Our target was an aminoglycoside phosphotransferase from Kitasatospora.

Target sequence: MDDELLTGGLANAGAVLRRGTVVERPAGPNARARHGFLRALRAGGFAGAPLPVGEPAGGREQLEFLPGDVAVLPYPAWALGEEALASVGRLLRRWHDASARTPFDQDAGWSRELADPEGGSMLCHNDVCVENVVFRSGAAAALIDFDLAAPGRPVWDVAMTARYWLPALDPTTAAETARAHLQVPHRLHLFADAYGLSPADRTTLPTVLTQATAVCRAFVARRLAAAEPAFVAYFDASGGWARWDRLESWISDQRPLLERALKS

Starting minibinder sequence: MEDYYVLAQYRQPIQGPVFFRVPYKKEGQLEDAQKIAKRIEELIAKGKLPLSSLKKIIKIVQENPGISIDEAFEKARKEYGLNFDE

The two are predicted to dock like this:
């Protein structure tokens, strides 16, 4: 670690910045593979992901700014509606169709942080949270931030997206972002239909959602094991592992409702 | 939509990533935008910034592109009674 990185950390060498038509952000160790994949996606006709600008340098990368609206905290009402959710399902379908036809190197150092434990033959985004979707004219138009992309099953990406967008969270946790009123089984039905989820994947999705929750829990455990005191204190102040136990129990308790919603 | 902003991120212990923007209008304001983002992250990590307070300070910074860190937190104190120095 050198003085410029420490000074840059204090002066924000790690910051994500928008400068007009370009987003500048920290480049992860897999940036070259990610950039190759993003360029191949665009060359194949998928416009819903950012095109890299130049080459990563100095620990930073530059990517095309994709025009549109991104919902950030506090979430605006339009981001919580059913129309927005359905459009995310349709975008995810288009993303998976494009990803499935875009070659990539399985061994290129893809992230393991939120990766599908079963692997797969296409790249999943793994982090399609509310803030990673660009909307245009009221519809989901693009995905951003492919840092956590890794090989996986399409249904894995569907489950991870459902965690963030339904959201697949117990009502106490959902209330923290003003989303406790959202009807999760109904929203799962809508999302699955908009994506065009196959009957086979509808059968497996509740199990995959449990797996996705466990992977996110393990991610938090690894972060705590490596954590700075500030993150550990925040985790403890937020209820610690008891919140995760409640979430997992809630998903288990909801499972019959989720199964019925997927069959409708 | 602002052409210039710092995208601040913190990861909630269970909900995953949550982002907010600290907009600025010119390069001379970048350092304060970054300081605001860093200070909010620190307060969250210390358990001193519950979501209701976070929403209020985010509103202030988004309505006032280029606001300095001192001005942002003074507005939070005056408008919402939020005090982070004690």
């Amino acid at each position: 670690m050198d003085d410029e990185l420490l000074t840059g950390g204090l002066a924000n060498a790690g910051a994500v910045l928008r400068r007009g038509t370009v987003v500048e952000r920290p480049a992860g160790p897999n940036a070259r593979a990610r950039h190759g994949f993003l360029r191949a996606l665009r060359a194949g006709g998928f416009a819903g992901a950012p095109l890299p600008v130049g080459e990563p340098a100095g620990g930073r990368e530059q990517l095309e700014f994709l025009p549109g609206d991104v919902a950030v905290l506090p979430y605006p009402a339009w981001a919580l509606g059913e129309e927005a959710l359905a459009s995310v399902g349709r975008l995810l379908r288009r993303w998976h169709d494009a990803s499935a036809r875009t070659p990539f190197d399985q061994d290129a150092g893809w992230s393991r942080e939120l990766a599908d434990p079963e692997g797969g033959s296409m790249l999943c985004h793994n982090d399609v949270c509310v803030e990673n979707v660009v909307f245009r004219s009221g519809a989901a138009a693009a995905l951003i931030d492919f840092d956590l992309a890794a090989p996986g099953r399409p249904v894995w990406d569907v489950a991870m997206t459902a965690r963030y967008w339904l959201p697949a969270l117990d009502p106490t946790t959902a209330a923290e972002t003003a989303r406790a009123h959202l009807q999760v089984p109904h929203r799962l039905h809508l999302f699955a239909d908009a994506y065009g989820l196959s009957p086979a994947d509808r059968t497996t999705l509740p199990t995959v959602l449990t797996q996705a929750t466990a992977v996110c829990r393990a991610f938090v455990a690894r972060r705590l094991a490596a954590a700075e005191p500030a993150f550990v204190a925040y985790f403890d102040a937020s209820g610690g592992w008891a919140r995760w136990d409640r979430l997992e129990s809630w998903i288990s308790d909801q499972r019959p409702l989720l199964e019925r919603a997927l069959k409708s | 939509m602002e052409d210039y902003y710092v995208l601040a991120q913190y990861r909630q212990p269970i909900q995953g990533p949550v982002f907010f923007r600290v907009p600025y209008k010119k390069e001379g304001q970048l350092e304060d935008a970054q300081k605001i983002a860093k200070r909010i992250e620190e307060l969250i990590a210390k358990g001193k910034l519950p979501l209701s307070s976070l929403k209020k300070i985010i509103k202030i910074v988004q309505e006032n592109p280029g606001i300095s860190i001192d001005e942002a937190f003074e507005k939070a104190r005056k408008e919402y009674g939020l005090n982070f120095d004690e």

Every structure and every effect on binding was computed, and none was measured.

The first mutant changed the binder's proline 13 to valine, in a loop where the proline rested against target Tyr234 and Phe235. The calculation disfavored it, and the starting design remained the parent sequence. No reliable binding pose emerged, but the proline ring may have been needed to hold this loop in shape.

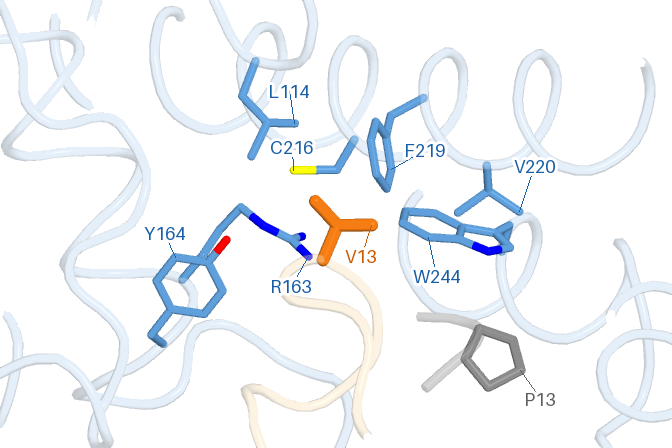
Proline 13 (old side chain, gray) to valine (new side chain, orange), overlaid on the parent's pose, with target residues including Phe219, Val220 and Trp244 in blue. Here and below, any dashes link polar atoms that lie close in one sampled model; some don't hold up in repeat predictions, and the text doesn't count them.

Next came glutamine 34 to glutamate, in the binder's first helix, where the glutamine hydrogen-bonded to target Asn12. This was predicted to be harmless but no help, and it was not kept. Glutamate only grazed Asn12 and its surroundings, suggesting that the bond had contributed little.

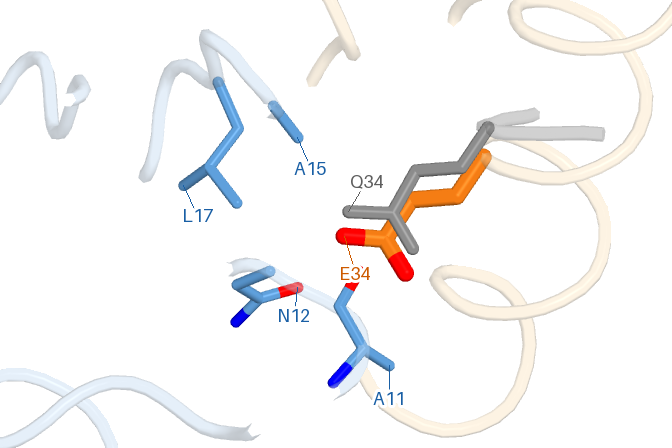
Glutamine 34 to glutamate, near target Ala11, Asn12, Ala15 and Leu17.

The third mutant changed glutamine 12 to aspartate, at a loop position that only brushed target Tyr234. Predicted affinity increased, and this became the parent sequence. Aspartate lay against Tyr234, hydrogen-bonded to it and formed a salt bridge with target Arg243, which probably outweighed the nearby negative charge of target Glu176. The binder also shifted, giving up bonds from its N-terminus to target Arg18 and Gly20, while its second strand gained contacts with target Val70, Val72 and Asp127.

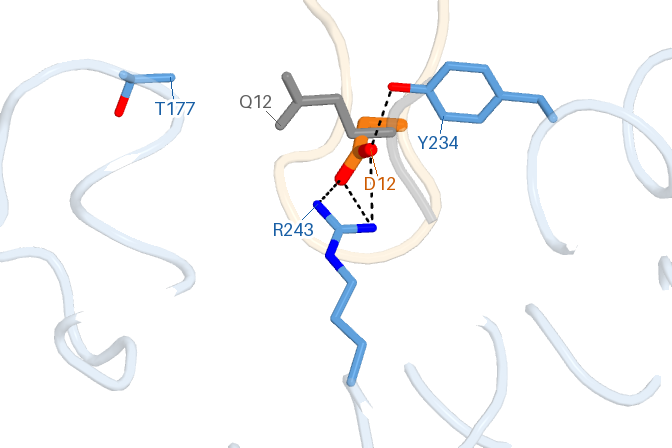
Glutamine 12 to aspartate, near target Thr177, Tyr234 and Arg243.

One position earlier, in the first strand, came arginine 11 to phenylalanine. The arginine formed a salt bridge with target Asp127. The substitution was predicted to diminish binding and was set aside. The mutant could not be placed with confidence, plausibly because a neutral aromatic ring offered the aspartate no opposite charge.

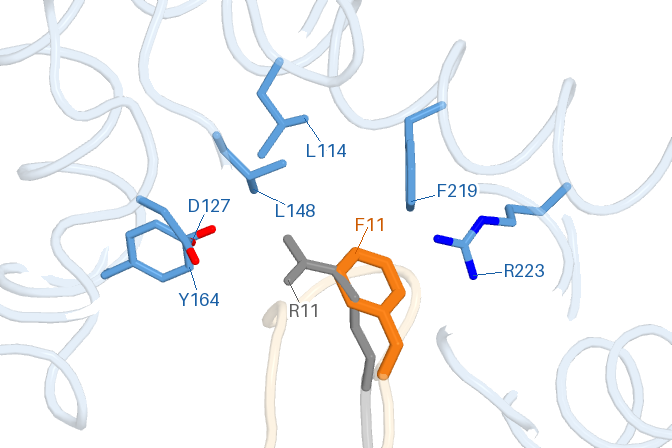
Arginine 11 to phenylalanine, near target Asp127, Tyr164, Phe219 and Arg223.

The fifth mutant combined proline 50 to leucine, in a loop, with serine 52 to proline, in the second helix. Pro50 scarcely reached target Ala237, and Ser52 had no consistent partner. The calculation strongly favored the pair, and both entered the parent sequence. Leu50 settled against target Tyr234, Ala237 and Ser238, while Pro52 made no lasting contact at this stage. Leucine may have buried more nonpolar surface, and proline may have steadied the start of its helix, but neither was tested alone.

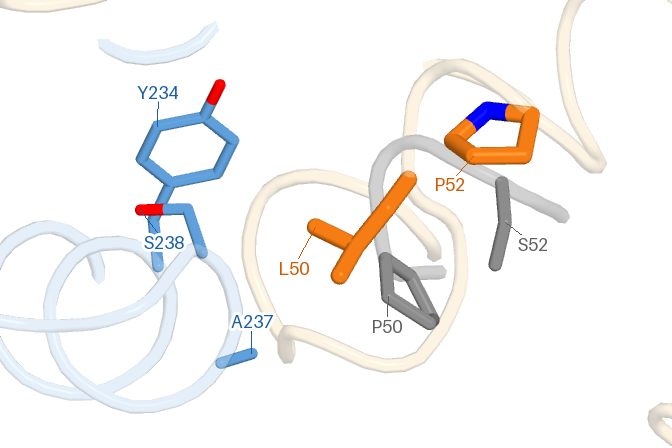
Proline 50 to leucine and serine 52 to proline, with target Tyr234, Ala237 and Ser238.

Then came isoleucine 44 to phenylalanine, in the first helix, where the isoleucine also leaned on target Tyr234. Predicted affinity decreased, so isoleucine stayed. Phenylalanine still met Tyr234, but the binder moved, regaining bonds to target Arg18 while its strands lost contacts with target Leu6, Val72 and Leu73. The larger ring probably could not fit without displacing the binder.

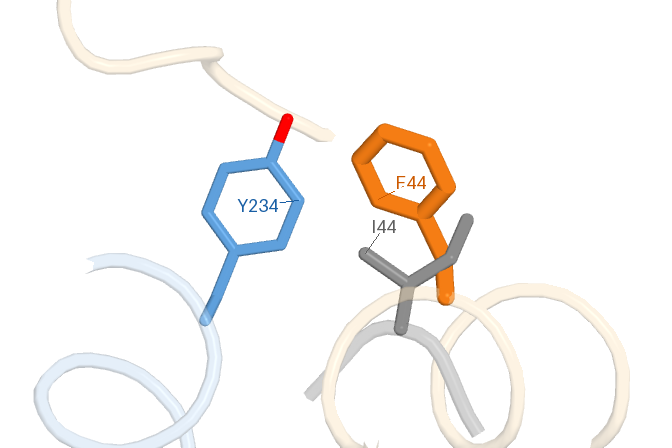
Isoleucine 44 to phenylalanine, beside target Tyr234.

The seventh mutant changed proline 17 to tyrosine, in the second strand, where the proline sat against target Asp127 and Cys129. It was predicted to be very harmful and was dropped. Tyrosine kept the Cys129 contact and hydrogen-bonded to target Asp145. However, binder Pro13 lost touch with target Tyr234, and the backbone of binder Ile14 lost its hydrogen bond to target Arg163. The added bulk seemed to unseat the neighboring loop.

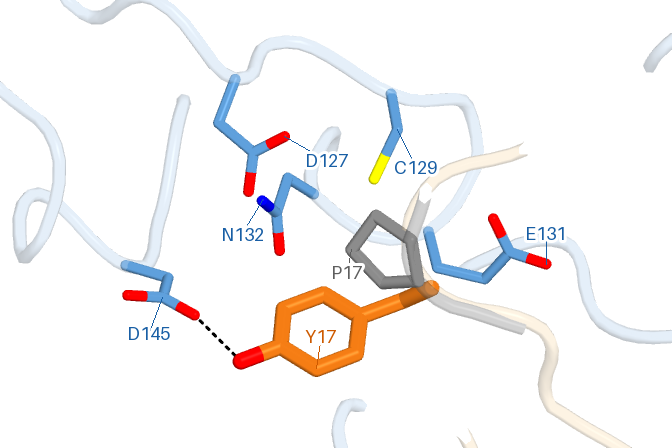
Proline 17 to tyrosine, near target Asp127, Cys129 and Asp145.

Another mutant paired glutamate 41 to asparagine, in the first helix, with glycine 47 to valine, in the following loop. Glu41 skimmed target Thr7, Gly8 and Gly9, and Gly47 lightly touched target Ala233, Tyr234 and Ala237. Predicted affinity decreased sharply, and neither substitution was kept. There was no trustworthy pose, and such faint contacts did not explain the loss. Perhaps the loop needed glycine's backbone freedom, though either substitution could have been responsible.

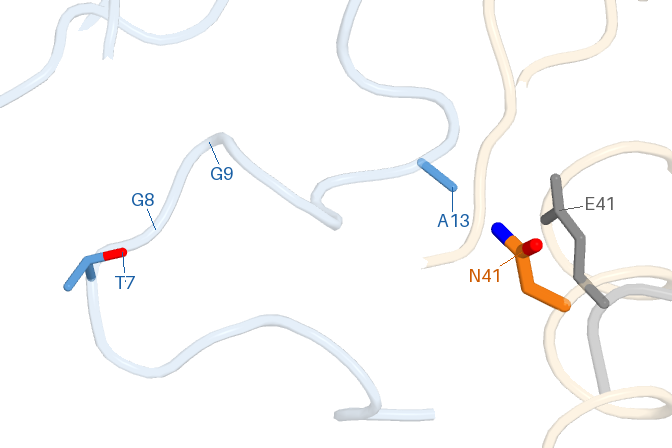
Glutamate 41 to asparagine, near target Thr7, Gly8, Gly9 and Ala13.

The ninth mutant changed proline 17 to leucine, again replacing the ring that met target Asp127 and Cys129. It was disfavored by the calculation, and proline remained. Leucine made only glancing contacts around Cys129. Binder Pro13 gained target Trp244, but as with tyrosine, it lost target Tyr234, and binder Ile14 lost its bond to target Arg163. Both results suggested that the site suited a compact, rigid residue.

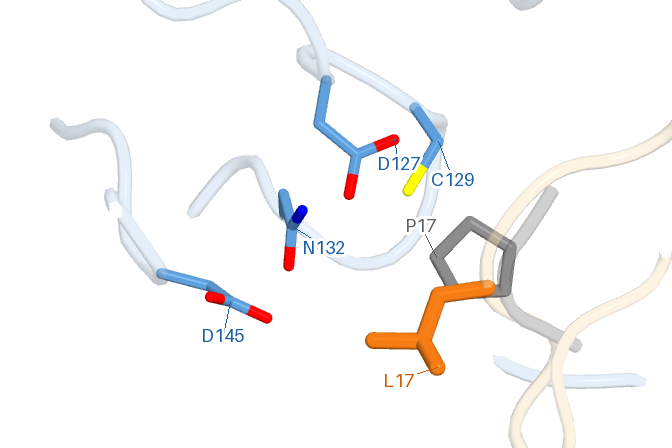
Proline 17 to leucine, near target Asp127, Cys129, Asn132 and Asp145.

Within the loop between the strands came isoleucine 14 to glutamate. Besides its backbone bond to target Arg163, the isoleucine nestled among target Arg243, Trp244 and Leu247. The substitution was predicted to diminish binding greatly and was discarded. No dependable pose was found. Putting a charge into this largely nonpolar pocket was probably too costly, even with arginines nearby.

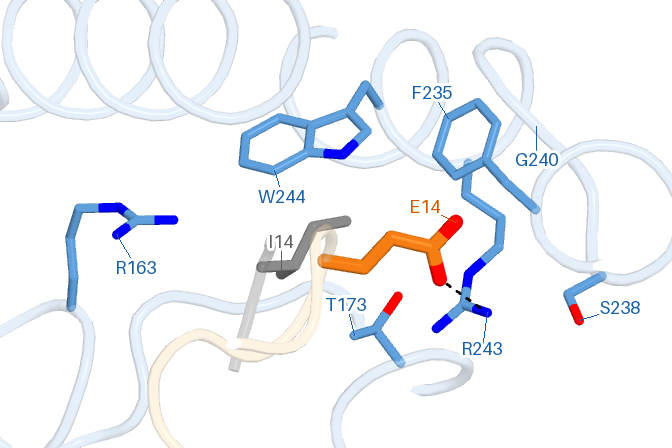
Isoleucine 14 to glutamate, near target Arg163, Phe235, Arg243 and Trp244.

The next mutant changed glutamine 15 to threonine. The glutamine hydrogen-bonded to target Glu176 and to the backbone of target Thr173. This was predicted to be harmful, leaving the parent sequence unchanged. Threonine, presumably too short to make those bonds, only brushed the site. The binder shifted too, picking up target Arg18 and losing strand contacts with target Leu6, Val72 and Leu73.

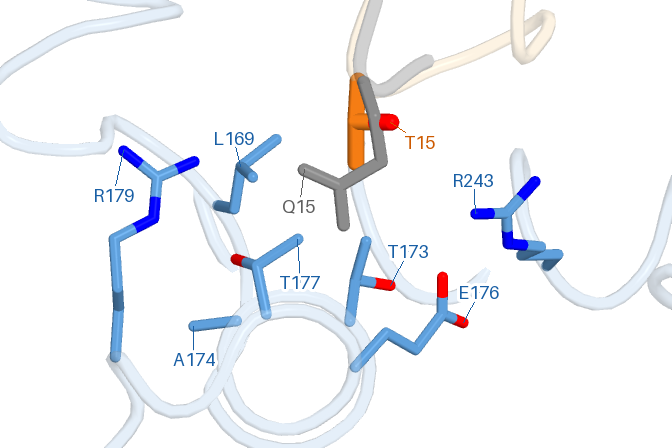
Glutamine 15 to threonine, near target Thr173, Glu176 and Arg179.

In the second strand, phenylalanine 19 to lysine followed. The phenylalanine lay across target Val72 and Glu131, with backbone hydrogen bonds to Glu131 and to the backbone of target Leu73. Lysine was predicted to boost binding and joined the parent sequence. It kept both side-chain contacts and the Leu73 pairing, though the bond to Glu131 was absent from this model. Its positive charge likely suited the acidic Glu131, although no salt bridge appeared.

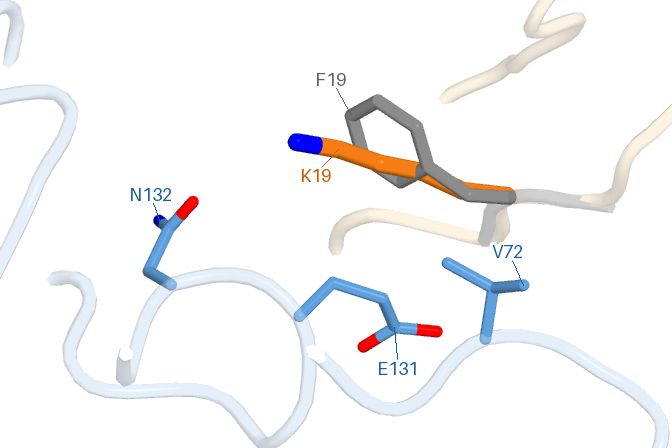
Phenylalanine 19 to lysine, near target Val72, Glu131 and Asn132.

The thirteenth mutant carried leucine 7 to glycine and glutamine 9 to threonine, both in the first strand. Binder Leu7 touched target Leu6 and paired its backbone with target Leu5 and Thr7, while binder Gln9 hydrogen-bonded to the Thr7 backbone. The calculation disfavored the combination, and it was left behind. The glycine paired with target Val16 instead, and the new threonine only grazed target Asn12. A more flexible strand, a shorter side chain at position 9, or both may have undone the earlier pairing.

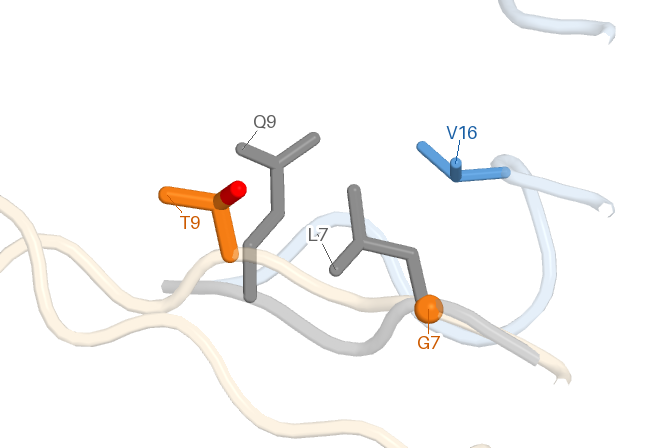
Leucine 7 to glycine and glutamine 9 to threonine, with target Val16 and the parent binder overlaid on the new pose.

In the second helix came lysine 55 to valine together with isoleucine 58 to leucine. Lys55 hydrogen-bonded to the backbone of target Glu176, and Ile58 just reached target Pro74. Predicted affinity increased, and both were carried forward. Val55 and Leu58 each pressed against target Leu73, with Leu58 also covering Pro74. Elsewhere, binder Tyr10, Arg11 and Pro13 gained contacts with target Tyr234, Phe219 and Phe235, respectively. A better hydrophobic fit was the likely reason, though each substitution's share was unknown.

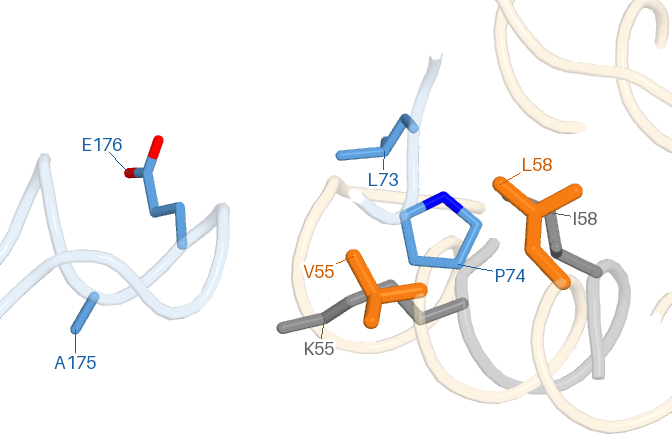
Lysine 55 to valine and isoleucine 58 to leucine, near target Leu73, Pro74 and Glu176.

The fifteenth mutant combined aspartate 3 to glutamate with leucine 58 to methionine. Binder Asp3, in the N-terminal loop, faintly touched target Met1, while Leu58 covered target Leu73 and Pro74. Predicted affinity was essentially unchanged, so the parent sequence stood. Glu3 found no regular partner, Met58 kept only Pro74, and binder Leu54 lost target Leu73. The patch apparently tolerated another nonpolar side chain, unless the two substitutions offset each other.

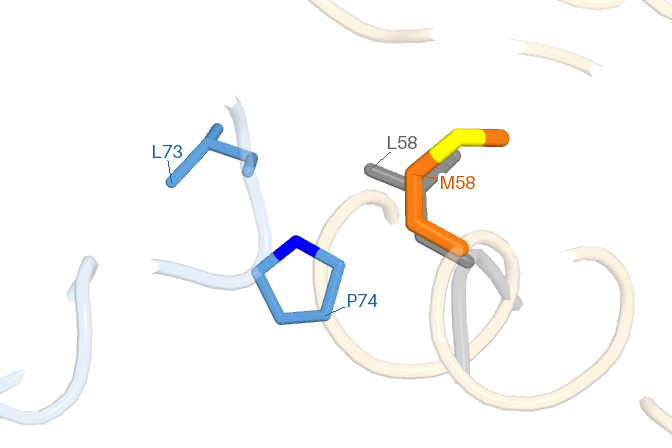
Leucine 58 to methionine, beside target Leu73 and Pro74.

The best design therefore carried Asp12, Lys19, Leu50, Pro52, Val55 and Leu58. The calculation strongly favored it over the start, and its interface was predicted with confidence.

Final sequence: MEDYYVLAQYRDPIQGPVKFRVPYKKEGQLEDAQKIAKRIEELIAKGKLLLPSLVKILKIVQENPGISIDEAFEKARKEYGLNFDE

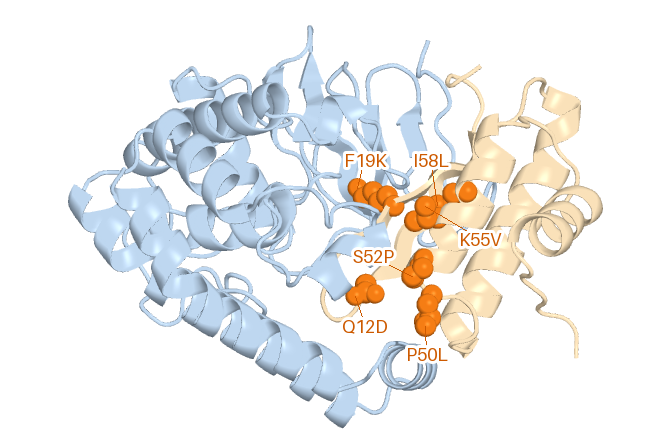
The whole final complex, with the target pale blue, the binder pale orange and side chains that differ from the start as orange spheres.

So what did this target want from a binder? At the center, the predictions favored Arg11 opposite target Asp127, and Asp12 between target Arg243 and Tyr234. They favored compact prolines at 13 and 17, nonpolar Ile14 against target Trp244 and Leu247, and a polar side chain with glutamine's reach at 15. Nearby, they preferred lysine at 19 beside target Glu131, and strands whose backbones paired with target Leu5, Thr7 and Leu73.

Around that center, the favored designs placed aliphatic side chains on two patches: Ile44 and Leu50 on target Tyr234, and Leu54, Val55 and Leu58 on the surface formed by target Leu73 and Pro74. The predictions argued against extra bulk at 17 or 44, a negative charge at 14, an aromatic ring in place of the charge at 11, and a shorter side chain at 15. Glycine at 7 and valine at 47 also called for caution, although each was disfavored only as part of a pair.